# A minibinder against a DUF1428 domain-containing protein

The target was a DUF1428 domain-containing protein from Pseudomonadota.

Target sequence: MSYIDGFLIAVSDENRQKFIDHANIIDRIFLELGATRIVEGWGDDVPAGKVTDFGKAVQAKPGETVCFSWIEWPDKATRDAAMAKMRTDPRMMAEPMPFDGQRMVFGGFEPVVDLTA

Starting binder sequence: NKEKRLSEAVYGNLYFVYKMFFGEVDEEKVEEIYKAADEKLKDEKEFLKLINKFAAEADSAEEFKEKLMEYLNQ

Co-folded model of the target and the binder:
Amino acid sequence: MSYIDGFLIAVSDENRQKFIDHANIIDRIFLELGATRIVEGWGDDVPAGKVTDFGKAVQAKPGETVCFSWIEWPDKATRDAAMAKMRTDPRMMAEPMPFDGQRMVFGGFEPVVDLTA
Amino acid sequence: NKEKRLSEAVYGNLYFVYKMFFGEVDEEKVEEIYKAADEKLKDEKEFLKLINKFAAEADSAEEFKEKLMEYLNQ
């Protein structure tokens, strides 16, 4: 069984490289703590919707791109232990977040369909 | 400019700590911390150090806020 943390983040286009640099630091810590795969997706073909869409979900502003990201874990116990350790890691707050944390969407998910080619 | 950056950057870091590490968001508490920090601190690096320190020391969102406010109201 696996576990997933998912993120939607609005990132200013001017901060794309800062976001990548920050993610490379933080994501390596998650890998050290037992994450098995991490993907940071920079919005490329994100359709607009009348009722909702990825942009609306994070209140994306002009000049921002929606990032869709996730962390794969072997199980929830490993994920929970890692989150506790991340909280005490000084690297987490070494720099200001290169995005607006207030608009960040975050949650943990149990995979209910998990297929591999 | 620096005043806007401090407000925007560190405000987001507070929300990040609440969402990621404590599993809850109390917007009133975040606003209270931010207001106290904006009055007392002049440097975003100083605020980030406090956030890191008290996130590590606190066992709950409530204790995290208490430690920060105790420091900021001295």

All structures and binding outcomes here came from computational prediction, with nothing measured.

## Round 1: F16->Y + A56->L

In the binder's first helix, F16 lay against target M92, M93, M97 and M104; in its third, A56 touched target T88. Model output indicated greatly impaired binding, with no reliable pose, and the starting sequence remained the working design. A hydroxyl among methionines or extra bulk beside T88 could have been responsible.

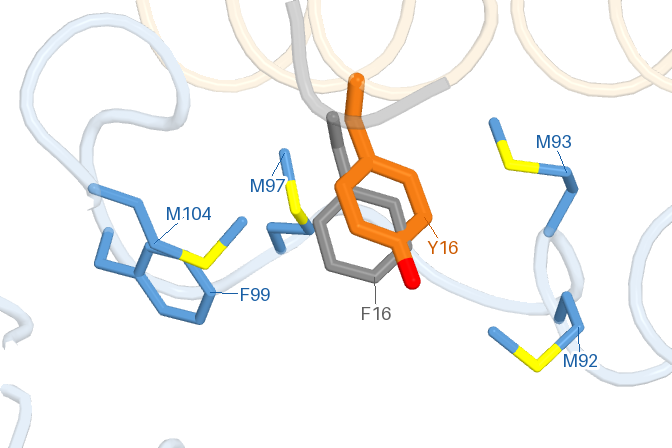
F16->Y beside target M92, M93, M97 and M104, with the old side chain gray, the new one orange and target residues blue. Only one of the repeated predictions is pictured each time, with dashes for its possible hydrogen bonds; only those that persist from model to model count as bonds in the text.

## Round 2: Y15->Q + F22->L + L48->I + A55->S

On the first helix, Y15 touched target G101 and hydrogen-bonded to Q102, while F22 rested on target R87. On the third, L48 met target E95 and P96, and A55 made a backbone hydrogen bond to R87. With these mutations, affinity was expected to fall sharply, and they were discarded. No dependable complex emerged, so the loss of aromatic rings was only one possible cause.

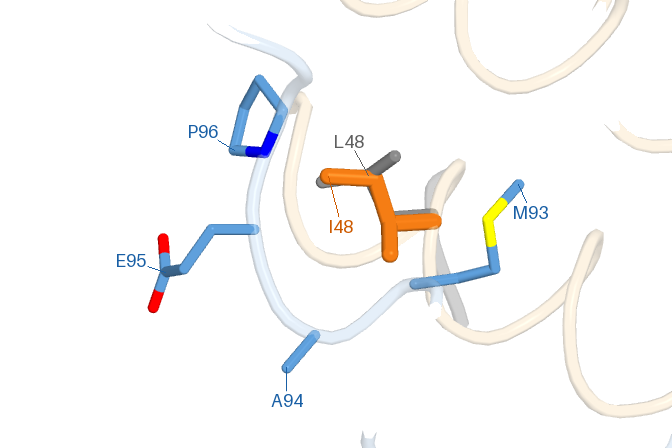
L48->I beside target M93, A94, E95 and P96.

## Round 3: A9->E + G12->Y + N13->L + A55->L

Along the first helix, A9 touched target P96, G12 grazed G101 and Q102, and N13 met M93 and M97, bonding to the latter's backbone. A55 bonded to target R87. The set was predicted to impair binding and was dropped. Y12 reached target D100 and L55 leaned on R87, but E9 only brushed P96 and M97, L13 lacked the hydrogen bond, and binder F22 left R87. The added bulk may have disturbed the fit.

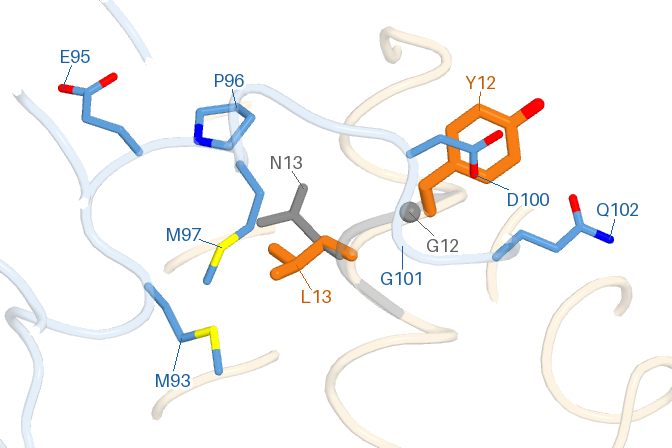
N13->L and G12->Y near target M93, M97, D100 and G101.

## Round 4: N13->F + Y15->L + E70->D

Binder N13 and Y15 hydrogen-bonded to target M97 and Q102, respectively; E70, in the fourth helix, had no lasting contact. Modelling indicated much weaker binding, and the working design stood. No credible pose was found, perhaps because position 13 gained a ring or position 15 lost one.

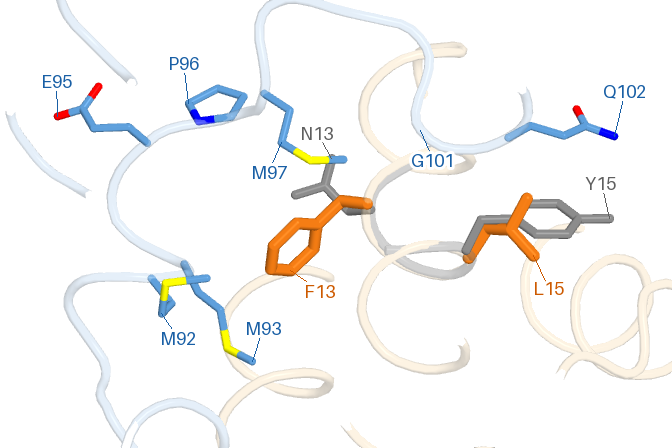
N13->F and Y15->L near target M93, M97, G101 and Q102.

## Round 5: A9->E + L48->R

Binder A9 and L48 both touched target P96, and L48 also met E95. With this pair, predicted affinity increased, and it entered the working design. E9 still touched P96. R48 lay along target M93, E95 and P96 and hydrogen-bonded to the backbone of M93 and A94, although binder N13 and Y15 lost their hydrogen bonds. Arginine plausibly suited this spot by offering donors to the carbonyls at a helix end, but its effect was not separated from that of E9.

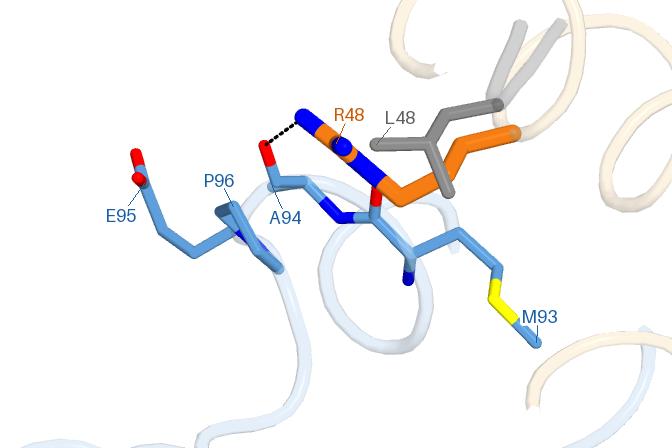
L48->R beside target M93, A94, E95 and P96.

## Round 6: E8->K + F54->Y + A55->M

Binder E8, in the first helix, and F54, in the third, had no persistent target contacts; A55 bonded to target R87. The combination probably impaired binding, according to the model, and was rejected. M55 added side-chain contact with R87, while K8 and Y54 stayed off the target. Binder K19 reached target F106 but lost its backbone bonds to G101 and Q102, and binder F21 left target M83, which may have contributed.

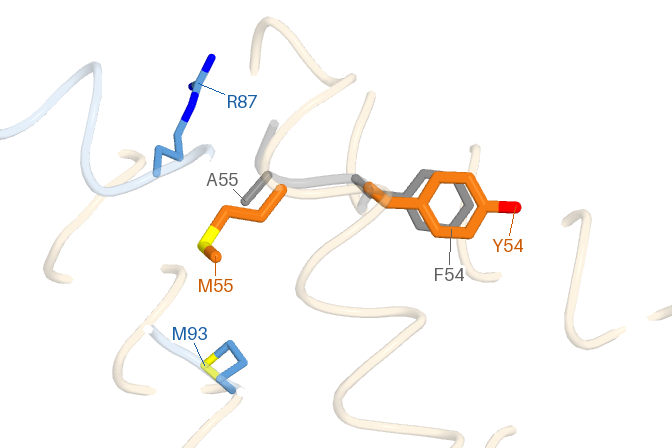
A55->M and F54->Y with target R87 and M93.

## Round 7: E9->D + R48->V

Binder E9 touched target P96, and R48 bonded to the backbone of M93 and A94. Model output showed severely impaired binding without a settled pose, so E9 and R48 stayed. Valine could not supply arginine's hydrogen bonds, and both replacements tend to weaken helices; either effect might have mattered.

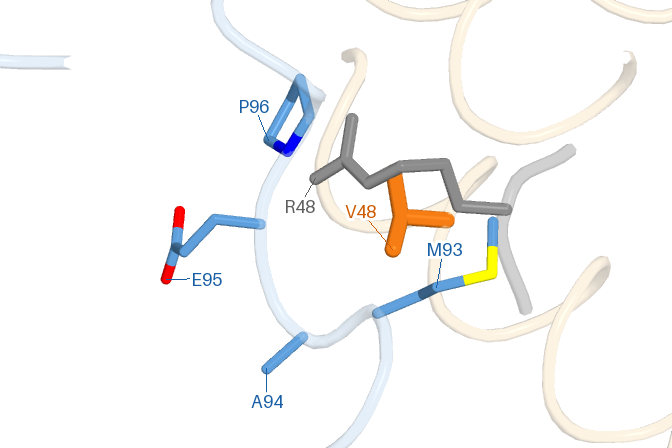
R48->V beside target M93, A94, E95 and P96.

## Round 8: E9->L + K19->S + F22->Y + A55->D

Binder K19, in the first helix, donated hydrogen bonds to the backbone of target G101, Q102 and M104. E9 touched target P96, while F22 and A55 engaged R87. Affinity was expected to drop steeply with these mutations, and none was kept. The complex could not be placed reliably. Serine was probably too short to replace lysine, though the other mutations obscured the cause.

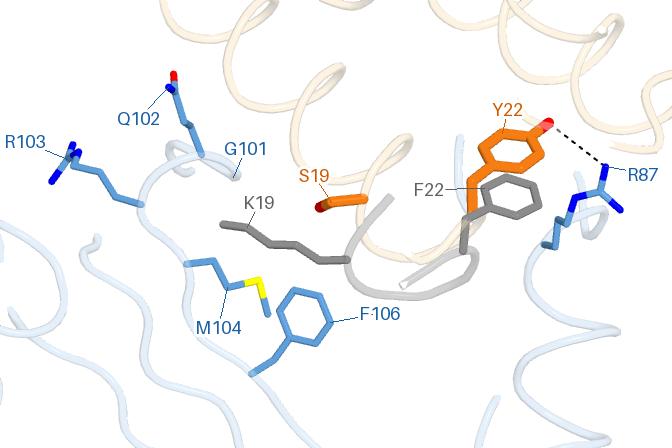
K19->S and F22->Y near target R87, G101, Q102 and M104.

## Round 9: E8->K + N13->Q + A55->M

Binder E8 had no stable contact, N13 now only skimmed target M93 and M97, and A55 bonded to R87. The set made little difference to predicted binding and was not adopted. Q13 lay against both methionines and reached the target E95 backbone, while M55 touched R87, M92 and M93. These gains may have been offset as binder K19 again released G101 and Q102. Compared with round 6, either Q13 helped or Y54 had hurt.

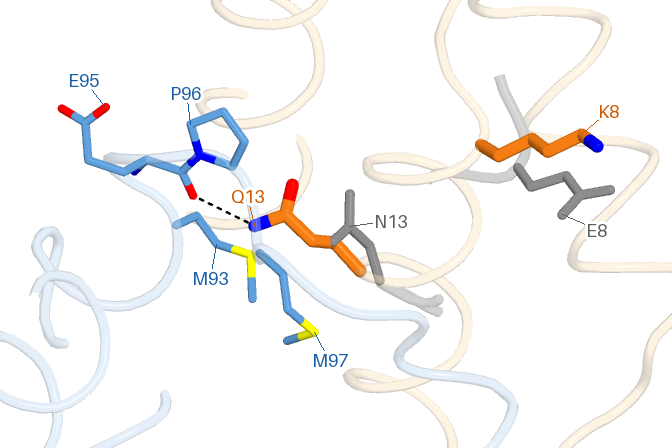
N13->Q and E8->K with target M93, E95, P96 and M97.

## Round 10: E8->K + Y11->T + N52->A

On the first helix, E8 lacked a partner and Y11 grazed target Q102. On the third, N52 touched target M93 and bonded to the D89 backbone. Modelling indicated improved binding, and all three mutations joined the working design. K8 and T11 made no lasting contact, and A52 kept only M93. Elsewhere, binder E27 gained a hydrogen bond to Q102 and I51 met M93. Smaller side chains may have let the helices settle, but the contacts singled out no mutation.

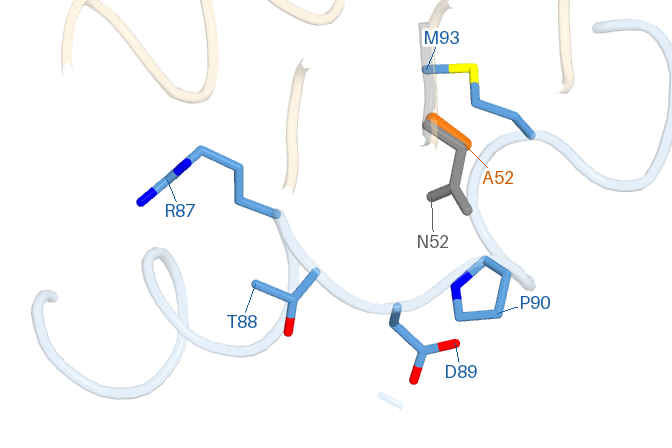
N52->A near target D89, P90 and M93.

## Round 11: N13->Q + Y15->F

Binder N13 touched target M93 and M97, while Y15 lay against G101 and Q102 and had regained its bond to Q102. With this pair, predicted affinity stayed roughly level, as did the working design. Q13 added a bond to the target E95 backbone, and F15 kept only its packing against Q102. Either the changes cancelled or neither hydrogen bond mattered much.

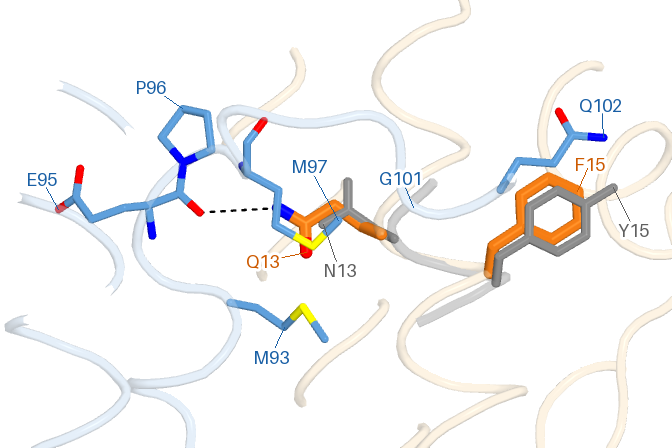
N13->Q and Y15->F near target M93, E95, M97 and Q102.

## Round 12: Y15->R + F16->V + M20->H + A52->V

Binder M20, in the first helix, nestled against target F7, M83 and F106. F16 occupied the methionine cluster, Y15 met target G101 and Q102, and A52 touched M93. The mutations were predicted to impair binding greatly and were abandoned. No trustworthy pose remained; shrinking F16 while making M20 polar may have undermined the hydrophobic center of the interface.

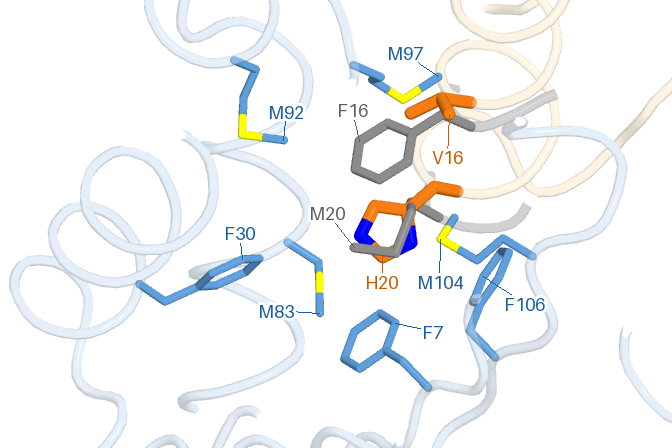
M20->H and F16->V among target F7, M83, M92, M97, M104 and F106.

## Round 13: F16->L + M20->Q

Binder F16 touched target M92, M93, M97 and M104, and M20 touched F7, M83 and F106. Model output indicated impaired binding, so both original residues stayed. L16 lost M93 and M104, and Q20 lost F7. Leucine probably underfilled its site, while glutamine brought a polar amide to a greasy surface; their separate costs were unknown.

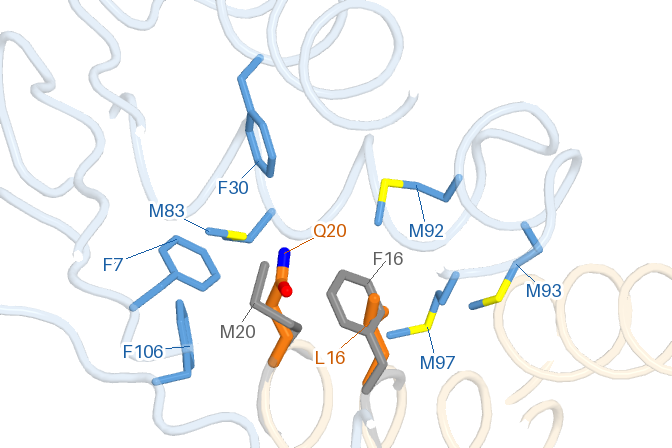
M20->Q and F16->L among target F7, M83, M92, M93, M97 and F106.

## Round 14: N13->Q + E31->K + A55->M

Binder N13 touched target M93 and M97, A55 bonded to R87, and E31, in the second helix, had no regular partner. With these mutations, affinity was expected to stay about the same, and they were set aside. Q13 bonded to the target E95 backbone but left M93, M55 touched R87 and M93, and K31 remained free. As in round 9, the new contacts apparently brought no net benefit.

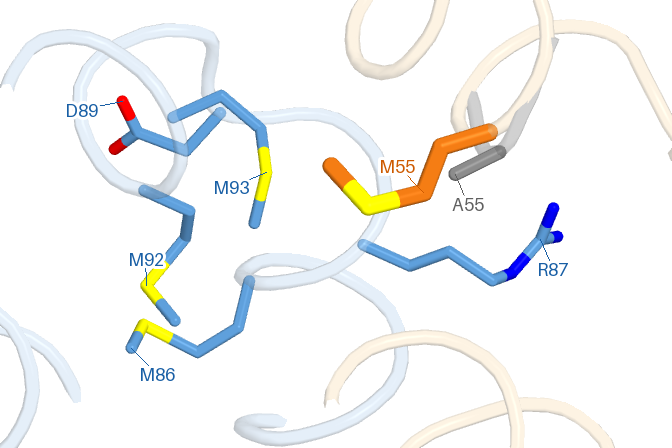
A55->M near target R87, M92 and M93.

## Round 15: N13->Q + Y15->F + F22->M

Binder N13 met target M93 and M97, Y15 met G101 and Q102, and F22 rested on R87. The set probably weakened binding in the model and was not retained. Q13 and F15 behaved as in round 11, but M22 scarcely reached R87. Since that pair alone had been neutral, the loss pointed to F22->M, plausibly because a flat ring supported arginine better than a flexible chain.

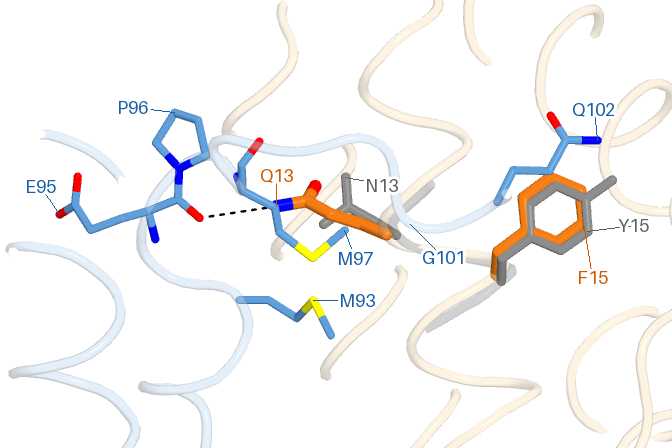
N13->Q and Y15->F with target M93, E95, M97 and Q102.

## Round 16: F21->H + E27->D

Binder F21, in the first helix, touched target M83, M86, R87 and M92; E27, in the second, bonded to Q102. Modelling indicated weaker binding, and the working design was unchanged. H21 bonded to the M83 backbone and kept M86 and R87, but lost M92. The shorter D27 hardly reached Q102, and binder F16 left target M104. One new hydrogen bond seemingly could not repay these losses.

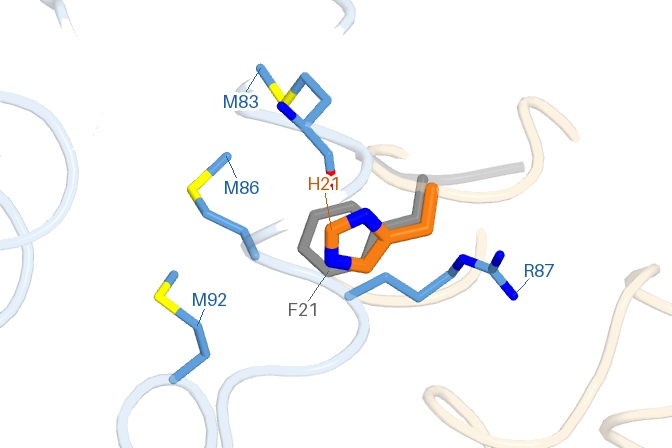
F21->H beside target M83, M86, R87 and M92.

## Round 17: G12->S + Y15->F + E31->K + I51->V

Binder G12 lightly brushed target M97, G101 and Q102, Y15 touched G101 and bonded to Q102, E31 had no partner, and I51, in the third helix, met M93. With this set, predicted affinity increased, and all four mutations were kept. S12 lay against M97 and bonded to the backbone of target F99 and G101. F15 retained its packing without the hydrogen bond, V51 kept M93, and K31 stayed free. A small hydroxyl fitting against the loop was a plausible explanation, although S12 was never tested alone.

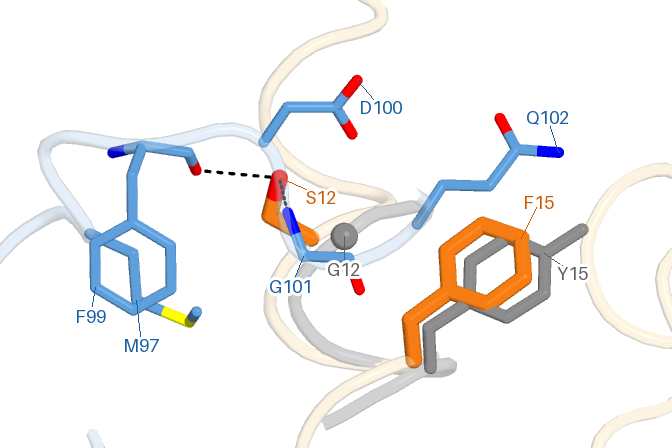
G12->S and Y15->F beside target M97, F99, G101 and Q102.

## The final design

The best design combined the mutations of rounds 5, 10 and 17. It had a confidently modelled interface and was predicted to bind far better than the start.

Final binder sequence: NKEKRLSKEVTSNLFFVYKMFFGEVDEEKVKEIYKAADEKLKDEKEFRKLVAKFAAEADSAEEFKEKLMEYLNQ

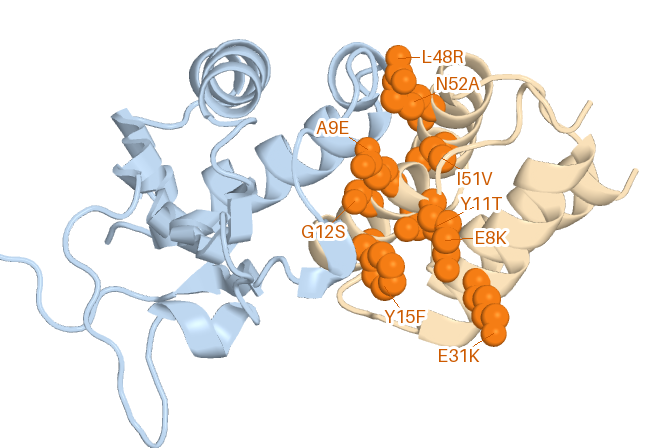
The final complex, with the target pale blue, the binder pale orange and side chains differing from the start as orange spheres.

## What the target wanted from a binder

The predictions favored a hydrophobic center on the binder's first helix: F16 against target M92, M93, M97 and M104, M20 against F7, M83 and F106, and F21 against M83, M86, R87 and M92. Aromatic rings flanked it, with F22 on target R87 and phenylalanine or tyrosine at binder position 15 against G101 and Q102.

Around this center, they favored polar side chains of the right reach. Binder S12 bonded to the backbone of target F99 and G101, K19 to that of G101, Q102 and M104, and R48 to that of M93 and A94, while E27 paired with Q102. Compact residues sufficed at binder positions 51, 52, 55 and 56.

The predictions disfavored sets that shrank the center or made it more polar, removed the flanking rings, or shortened K19 or R48. Enlarging binder N13 or A55 never came with a predicted gain, even when it added contacts. Because mutations were always made in groups, most of these preferences remained inferences.